User: How does a 64-residue helical binder hold a patch that mixes greasy leucines and an isoleucine with flexible glycines, exposed backbone and a few polar side chains? Oily surface can bury oily surface, but the polar groups lose their bonds to water when covered and need new partners. The target is an intradiol ring-cleavage dioxygenase domain-containing protein from Actinomycetota.
Target sequence: MTTSHGHDHDEHREGLAHDLPVLQDKGMVARRWGRRGLLGIGAGLGVALVAGCGDDTSTTGSSGTTTDAGQSGQPGQGGVGGPPSGGGGMETSQDGLDDGDIPEETGGPYPADGTNGVNILTASGIVRSDITRSFGDASGVAEGVPLTIRLKVYDNNADGMTPYEGAAIYLWSCDREGRYSLYSSGVENENYLRGVQVADADGALEFTSIFPACYSGRWPHLHFEVYGSVDDATRASNKLRTSQIAFPEDVCQTVYDGADGYESSQSNLSQVSLDSDGIFSDGHSLQMGKLTGSVDDGYVLTLNVPV
Starting binder sequence: MREFTAAEARKAAKLYDKANEIMQELQAAGAKNLDEELAERMKKELTEEQYEFFVEFAEQHGGW

Reply: The starting binder meets that mixture with three helices and a short tail. On helix 1, binder Ala9 and Ala13 sit against target Tyr183, Tyr16 covers target Pro109, and the Arg10 side chain hydrogen-bonds to the backbone of target Leu182. On helix 3, binder Phe54 rests on target Leu38, while Phe57 and His61 meet target Asn116. Binder Trp64, in the tail, covers target Pro109, Tyr215 and Arg218. All of this is computed, not measured: the structures are models, and the effects on binding are estimates that no experiment has tested.

User: Take the first step, A6K/F54D. Ala6 is on helix 1, grazing target Gly117 and Val118, and Phe54 is on helix 3 against target Leu38. What do a lysine and an aspartate do there?

Reply: Together they are predicted to diminish binding by a large margin, so the start remains the best design so far. The model no longer settles on a trustworthy placement, leaving no reliable new contacts to read. Aspartate puts a charge where an aromatic ring met a leucine, a likely problem, but the pair was not separated and the blame can't be divided.

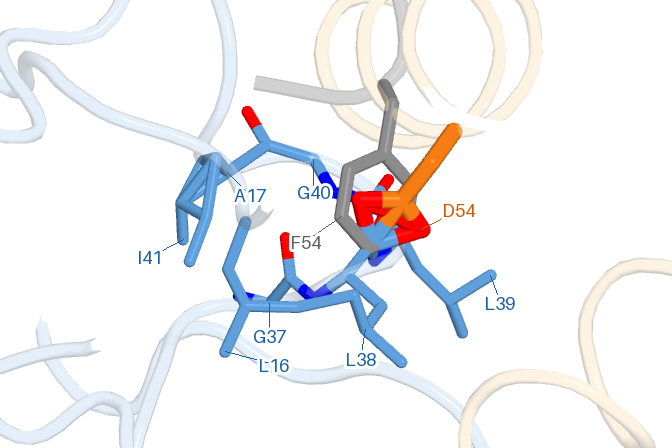
Close-up of F54D, with the old side chain in gray, the new one in orange and target residues including Leu38, Leu39 and Ile41 in blue. Each close-up shows one of several predicted models, with close polar atoms joined by dashes; a bond that most other predictions lack is treated as absent in the text.

User: Next is Q60R, on helix 3. Gln60 has no steady target contact. Does a longer, positively charged side chain find one?

Reply: The predicted effect is neutral, and the starting design is kept. Arg60 has no lasting contact with the target either, although the binder's pose shifts. With nothing held before or after, a flat result is unsurprising.

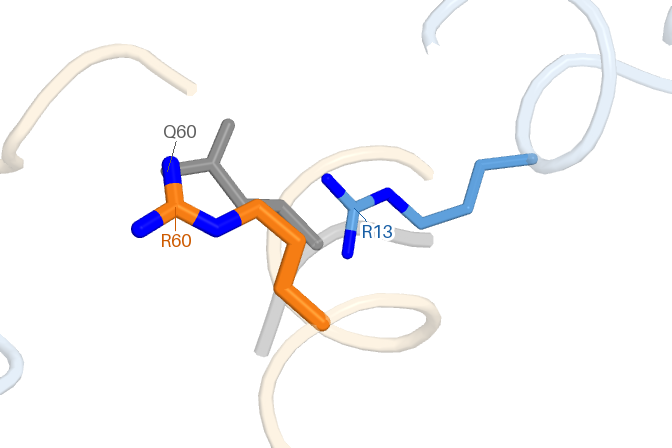
Close-up of Q60R, with target Arg13 drawn.

User: Y51T replaces a large aromatic with a small polar residue on helix 3. Tyr51 only brushes target Leu38. What follows?

Reply: The variant is expected to bind about as well as its parent, so it isn't carried forward. Thr51 now rests on target Trp33 in a shifted pose. Elsewhere, binder Gln27 gains a hydrogen bond to target Ser216 and His61 reaches target Thr115. Those gains may offset the lost ring, but the contacts don't settle it.

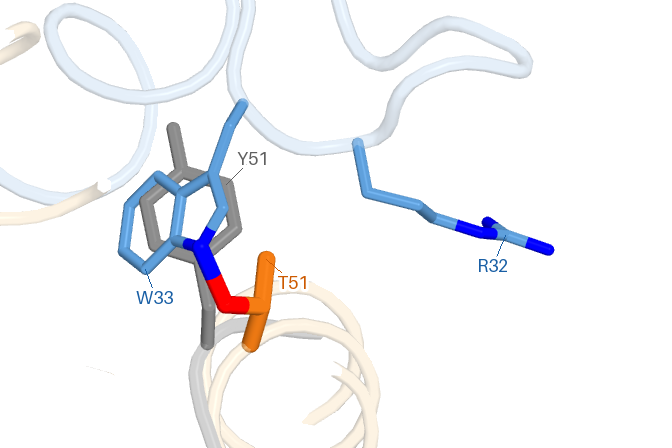
Close-up of Y51T, with the old binder laid onto the new pose and target Arg32 and Trp33 drawn.

User: Now A9V/G63V. Ala9 is packed on target Asn116 and Tyr183 from helix 1; Gly63, in the tail, lies lightly along several target residues, among them Gly44, Leu45 and Pro109. What if both become valine?

Reply: This pair is much less likely to bind, by the model, and the best design so far is unchanged. No placement is dependable, so the new contacts can't be described. Valine is bulkier than either original residue, and crowding is a plausible reason, but this step can't say at which position.

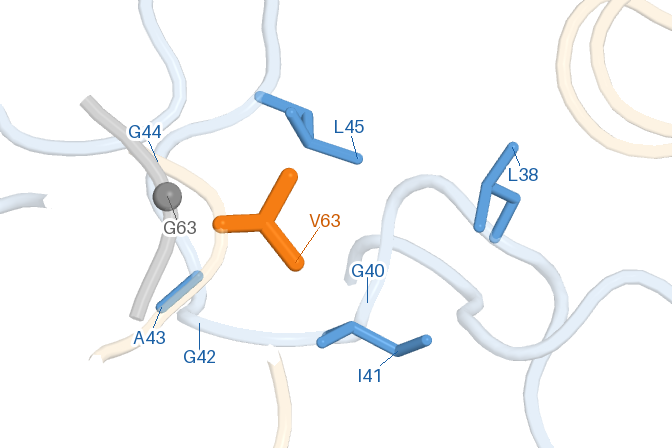
Close-up of G63V, with the variant laid onto the earlier design's pose and target residues including Leu38, Ile41, Gly44 and Leu45 drawn.

User: E56R reverses a charge on helix 3, at a residue with no steady target contact. Does the reversal matter?

Reply: No real change in affinity is expected, and Glu56 stays. Arg56 makes no steady contact either. The pose shifts, and the backbone of binder His61 gains a hydrogen bond to target Thr106, yet that gain brings no predicted advantage overall.

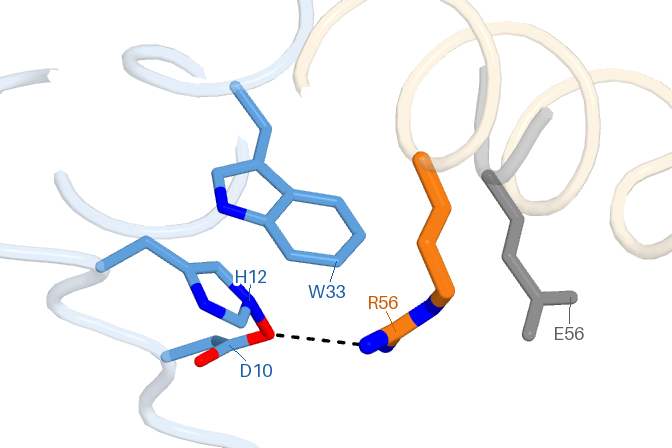
Close-up of E56R, with target Asp10, His12 and Trp33 drawn.

User: F4Y adds a hydroxyl to the aromatic ring at the start of the binder. Phe4, in a loop, lightly touches target Asn116 and Gly117. How does tyrosine do?

Reply: Binding is predicted to hold level, so Phe4 is retained. Tyr4 packs more fully on target Asn116 as the pose shifts. Both residues offer an aromatic ring, which probably explains why the exchange is tolerated.

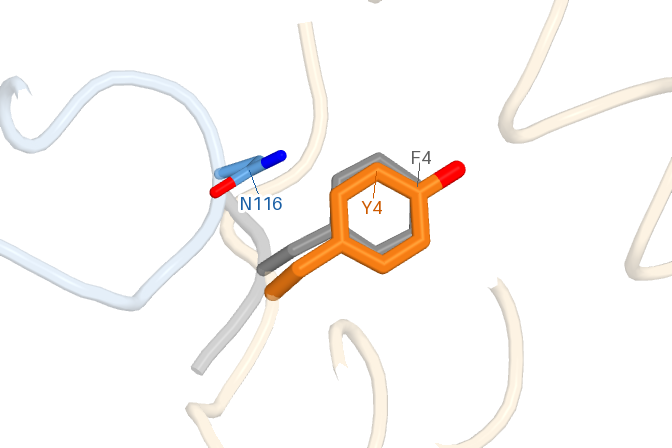
Close-up of F4Y, with target Asn116 drawn.

User: E52F swaps a charge for an aromatic ring on helix 3, where Glu52 has no steady partner on the target. Does the ring find a surface?

Reply: It does, but the estimate for binding hardly moves, and the substitution is left out. Phe52 packs on target Leu23 and Met28, and in the shifted pose binder His61 also reaches target Thr115. The contacts alone don't show why this extra packing earns nothing.

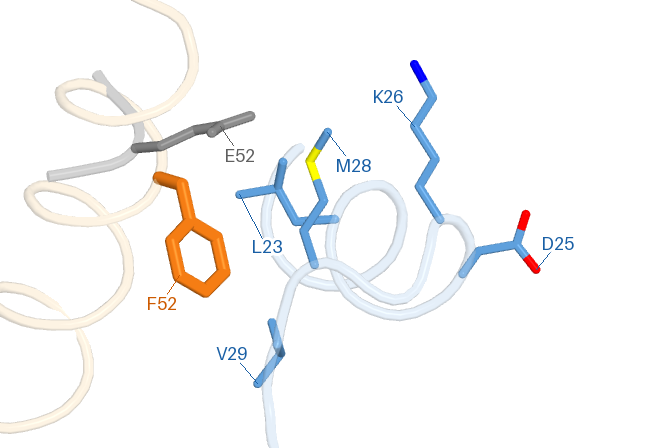
Close-up of E52F, with target Leu23, Asp25, Lys26, Met28 and Val29 drawn.

User: E48K is another charge reversal on helix 3, again at a residue without a steady contact. What does the model say?

Reply: By the model, the variant is neither more nor less likely to bind, and Glu48 remains. Lys48 finds no steady partner, though the pose shifts. The position appears to lie outside the working contact surface.

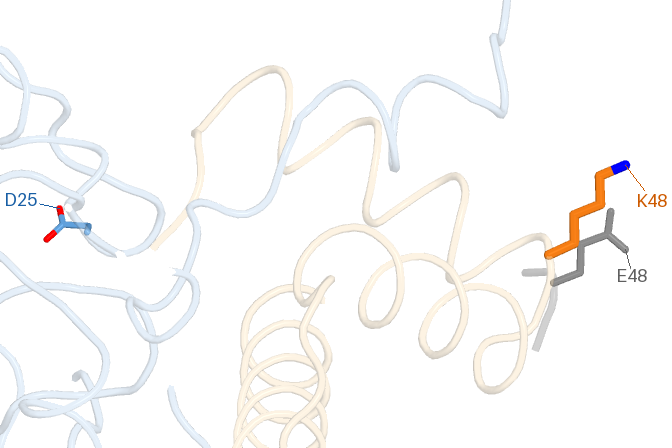
Close-up of E48K, with target Asp25 drawn.

User: N20M goes to helix 1, where Asn20 just touches target Ser216. What does a longer, greasier side chain do?

Reply: It is predicted to boost binding, and N20M joins the best design so far. Met20 packs on target Tyr215, where asparagine had only a glancing contact with Ser216. A flexible, nonpolar side chain probably suits the tyrosine's ring better than a short polar one.

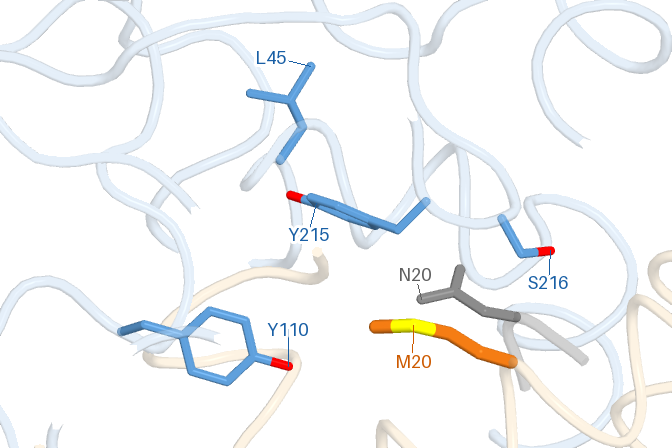
Close-up of N20M, with target Leu45, Tyr110, Tyr215 and Ser216 drawn.

User: With Met20 in place, consider M23F/D35E. Met23, on helix 1, grazes target Ser216; Asp35, on helix 2, packs on target Gly37. What happens when both change?

Reply: The pair is expected to enhance affinity, and both substitutions are carried forward. The local contacts look modest: Phe23 lightly touches target Gly217, and Glu35 brushes target Leu38 and Leu49. The pose shifts too. These contacts don't explain the gain, and neither substitution can claim it alone.

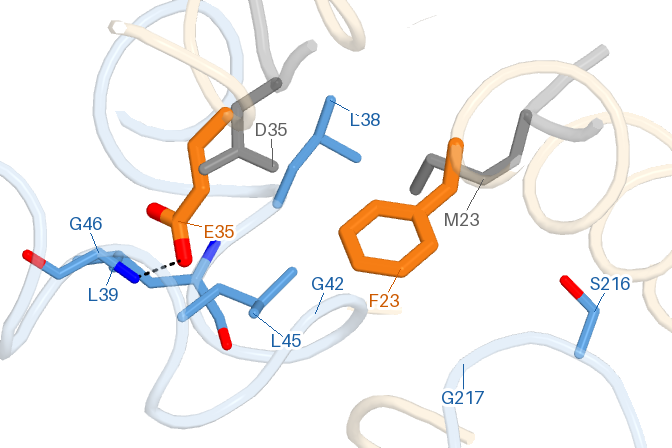
Close-up of M23F/D35E, with target residues including Leu38, Leu39, Ser216 and Gly217 drawn.

User: Y16I trades an aromatic for a branched aliphatic residue on helix 1. Tyr16 packs on target Pro109. Can isoleucine do the same job?

Reply: The variant is expected to be a far weaker binder, so Tyr16 stays. Ile16 still packs on Pro109, and binder Ala13 gains target Tyr110 while Gln24 gains hydrogen bonds to target Ser216 and Gln271. Against that, the Trp64 side chain loses its hydrogen bond to the backbone of Ser216. Isoleucine's smaller, non-aromatic surface may be a poorer cover for the proline.

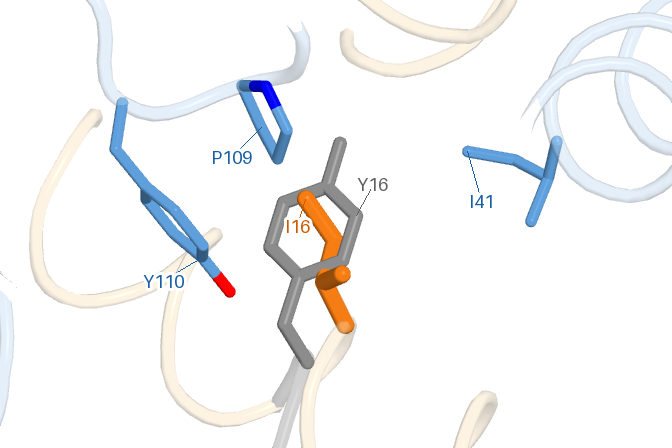
Close-up of Y16I, with target Ile41, Pro109 and Tyr110 drawn.

User: A9G returns to helix 1 and removes a single methyl group from the residue against target Asn116 and Tyr183. Is that enough to notice?

Reply: Yes, the predicted effect is negative, and Ala9 is kept. Gly9 only skims Asn116 and Tyr183. Binder Phe4 gains packing on Asn116, but Gln24 loses its hydrogen bond to target Asn268. The missing methyl, and glycine's tendency to loosen a helix, may both contribute.

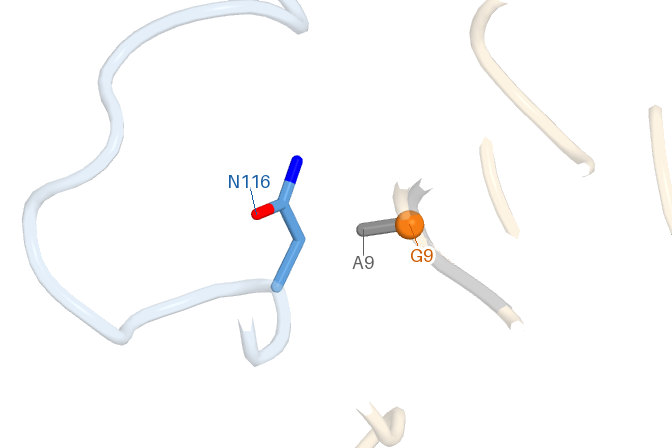
Close-up of A9G, with the old binder laid onto the new pose and target Asn116 drawn.

User: M20T puts a short, partly polar residue at position 20, where methionine now packs on target Tyr215. What is the result?

Reply: Threonine is predicted to reduce affinity greatly, so Met20 remains. Thr20 leaves Tyr215 and merely touches target Ser216. A new backbone-to-backbone hydrogen bond between binder Phe4 and target Gly117 does not make up for it. The likely cost is the lost nonpolar reach.

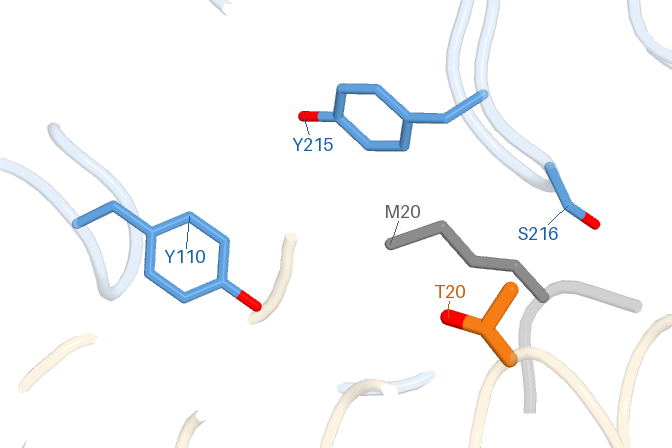
Close-up of M20T, with target Tyr110, Tyr215 and Ser216 drawn.

User: F4L revisits the loop residue beside target Asn116 and Gly117. Leucine is greasy too, so does the ring itself matter?

Reply: Apparently so: the leucine variant is much less likely to bind, by the model, and Phe4 stays. The predicted placement becomes unreliable, so its new contacts can't be read. Since tyrosine was tolerated here, an aromatic ring seems to count for more than greasiness alone.

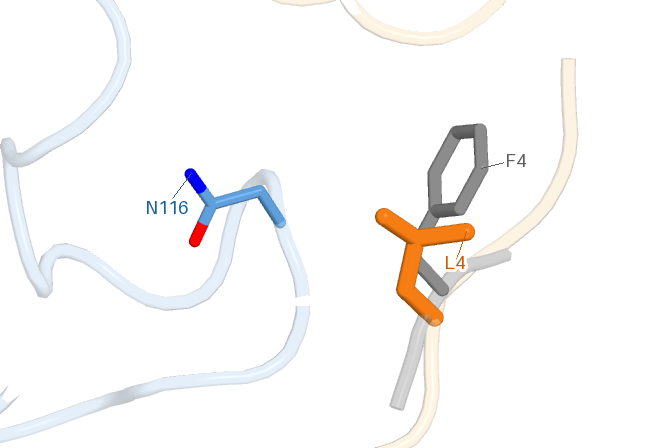
Close-up of F4L, with the variant laid onto the earlier design's pose and target Asn116 drawn.

User: H61F, near the end of helix 3, replaces histidine with a purely hydrocarbon ring. His61 packs on target Asn116. What changes?

Reply: The phenylalanine version is expected to be a stronger binder, and H61F enters the best design so far. Phe61 keeps Asn116 and adds target Pro109 and Thr115. Its more nonpolar ring probably suits this wider contact.

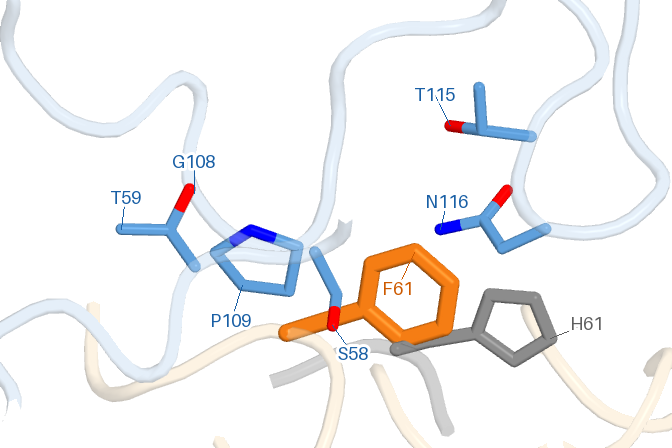
Close-up of H61F, with target residues including Pro109, Thr115 and Asn116 drawn.

User: A39Y places a large ring on helix 2, where Ala39 packs on target Leu38. Does the added bulk help?

Reply: The model sees essentially no difference, so Ala39 is kept. Tyr39 packs on target Arg35 and Leu39, but binder Glu59 loses its contact with target Arg36. New contacts in one place may be balanced by that loss.

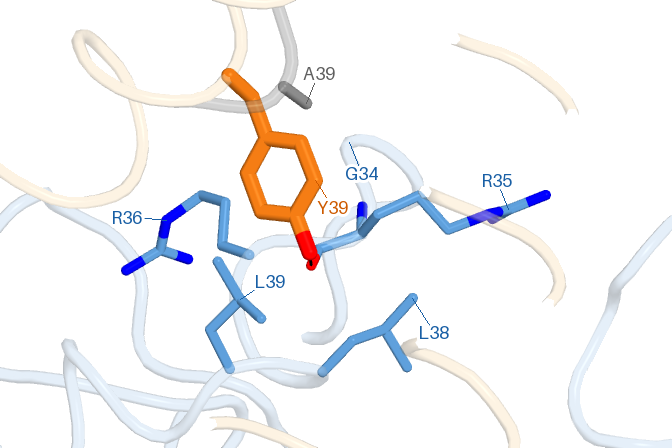
Close-up of A39Y, with target residues including Arg35, Arg36, Leu38 and Leu39 drawn.

User: Which design stands at the end, and what does this target want from a binder?

Reply: The overall best carries N20M, M23F, D35E and H61F, and is predicted to bind far better than the start.
Final binder sequence: MREFTAAEARKAAKLYDKAMEIFQELQAAGAKNLEEELAERMKKELTEEQYEFFVEFAEQFGGW

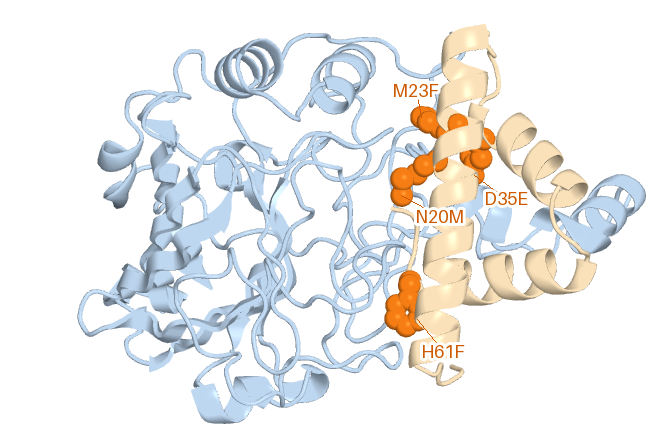
The whole final complex, with the target in pale blue, the binder in pale orange and the side chains that differ from the start as orange spheres.

The predictions favor a nonpolar, partly aromatic face along helix 1, continued by the end of helix 3. Position 20 wants a long nonpolar side chain over target Tyr215: methionine outranks both asparagine and threonine. Position 16 wants tyrosine rather than isoleucine over Pro109, and position 61 favors phenylalanine over histidine beside Pro109, Thr115 and Asn116. Position 4 accepts phenylalanine or tyrosine, but not leucine.

Position 9 favors alanine: glycine is predicted to be weaker, while valine was tried only alongside G63V, so its own effect is unknown. Phe23 and Glu35 are worth keeping as a pair, without splitting the credit. Polar partners matter as well: in the final model, the Arg10 side chain still bonds to the backbone of Leu182, and Gln24 to Asn268.

Avoid trimming the side chains at positions 16 and 20, and be wary of introducing charge at positions 6 and 54 together. Expect little from the substitutions tried at positions 48, 56 and 60, which find no steady contact. Even new packing, as with E52F and A39Y, isn't a predicted gain by itself; what counts is how the whole interface settles.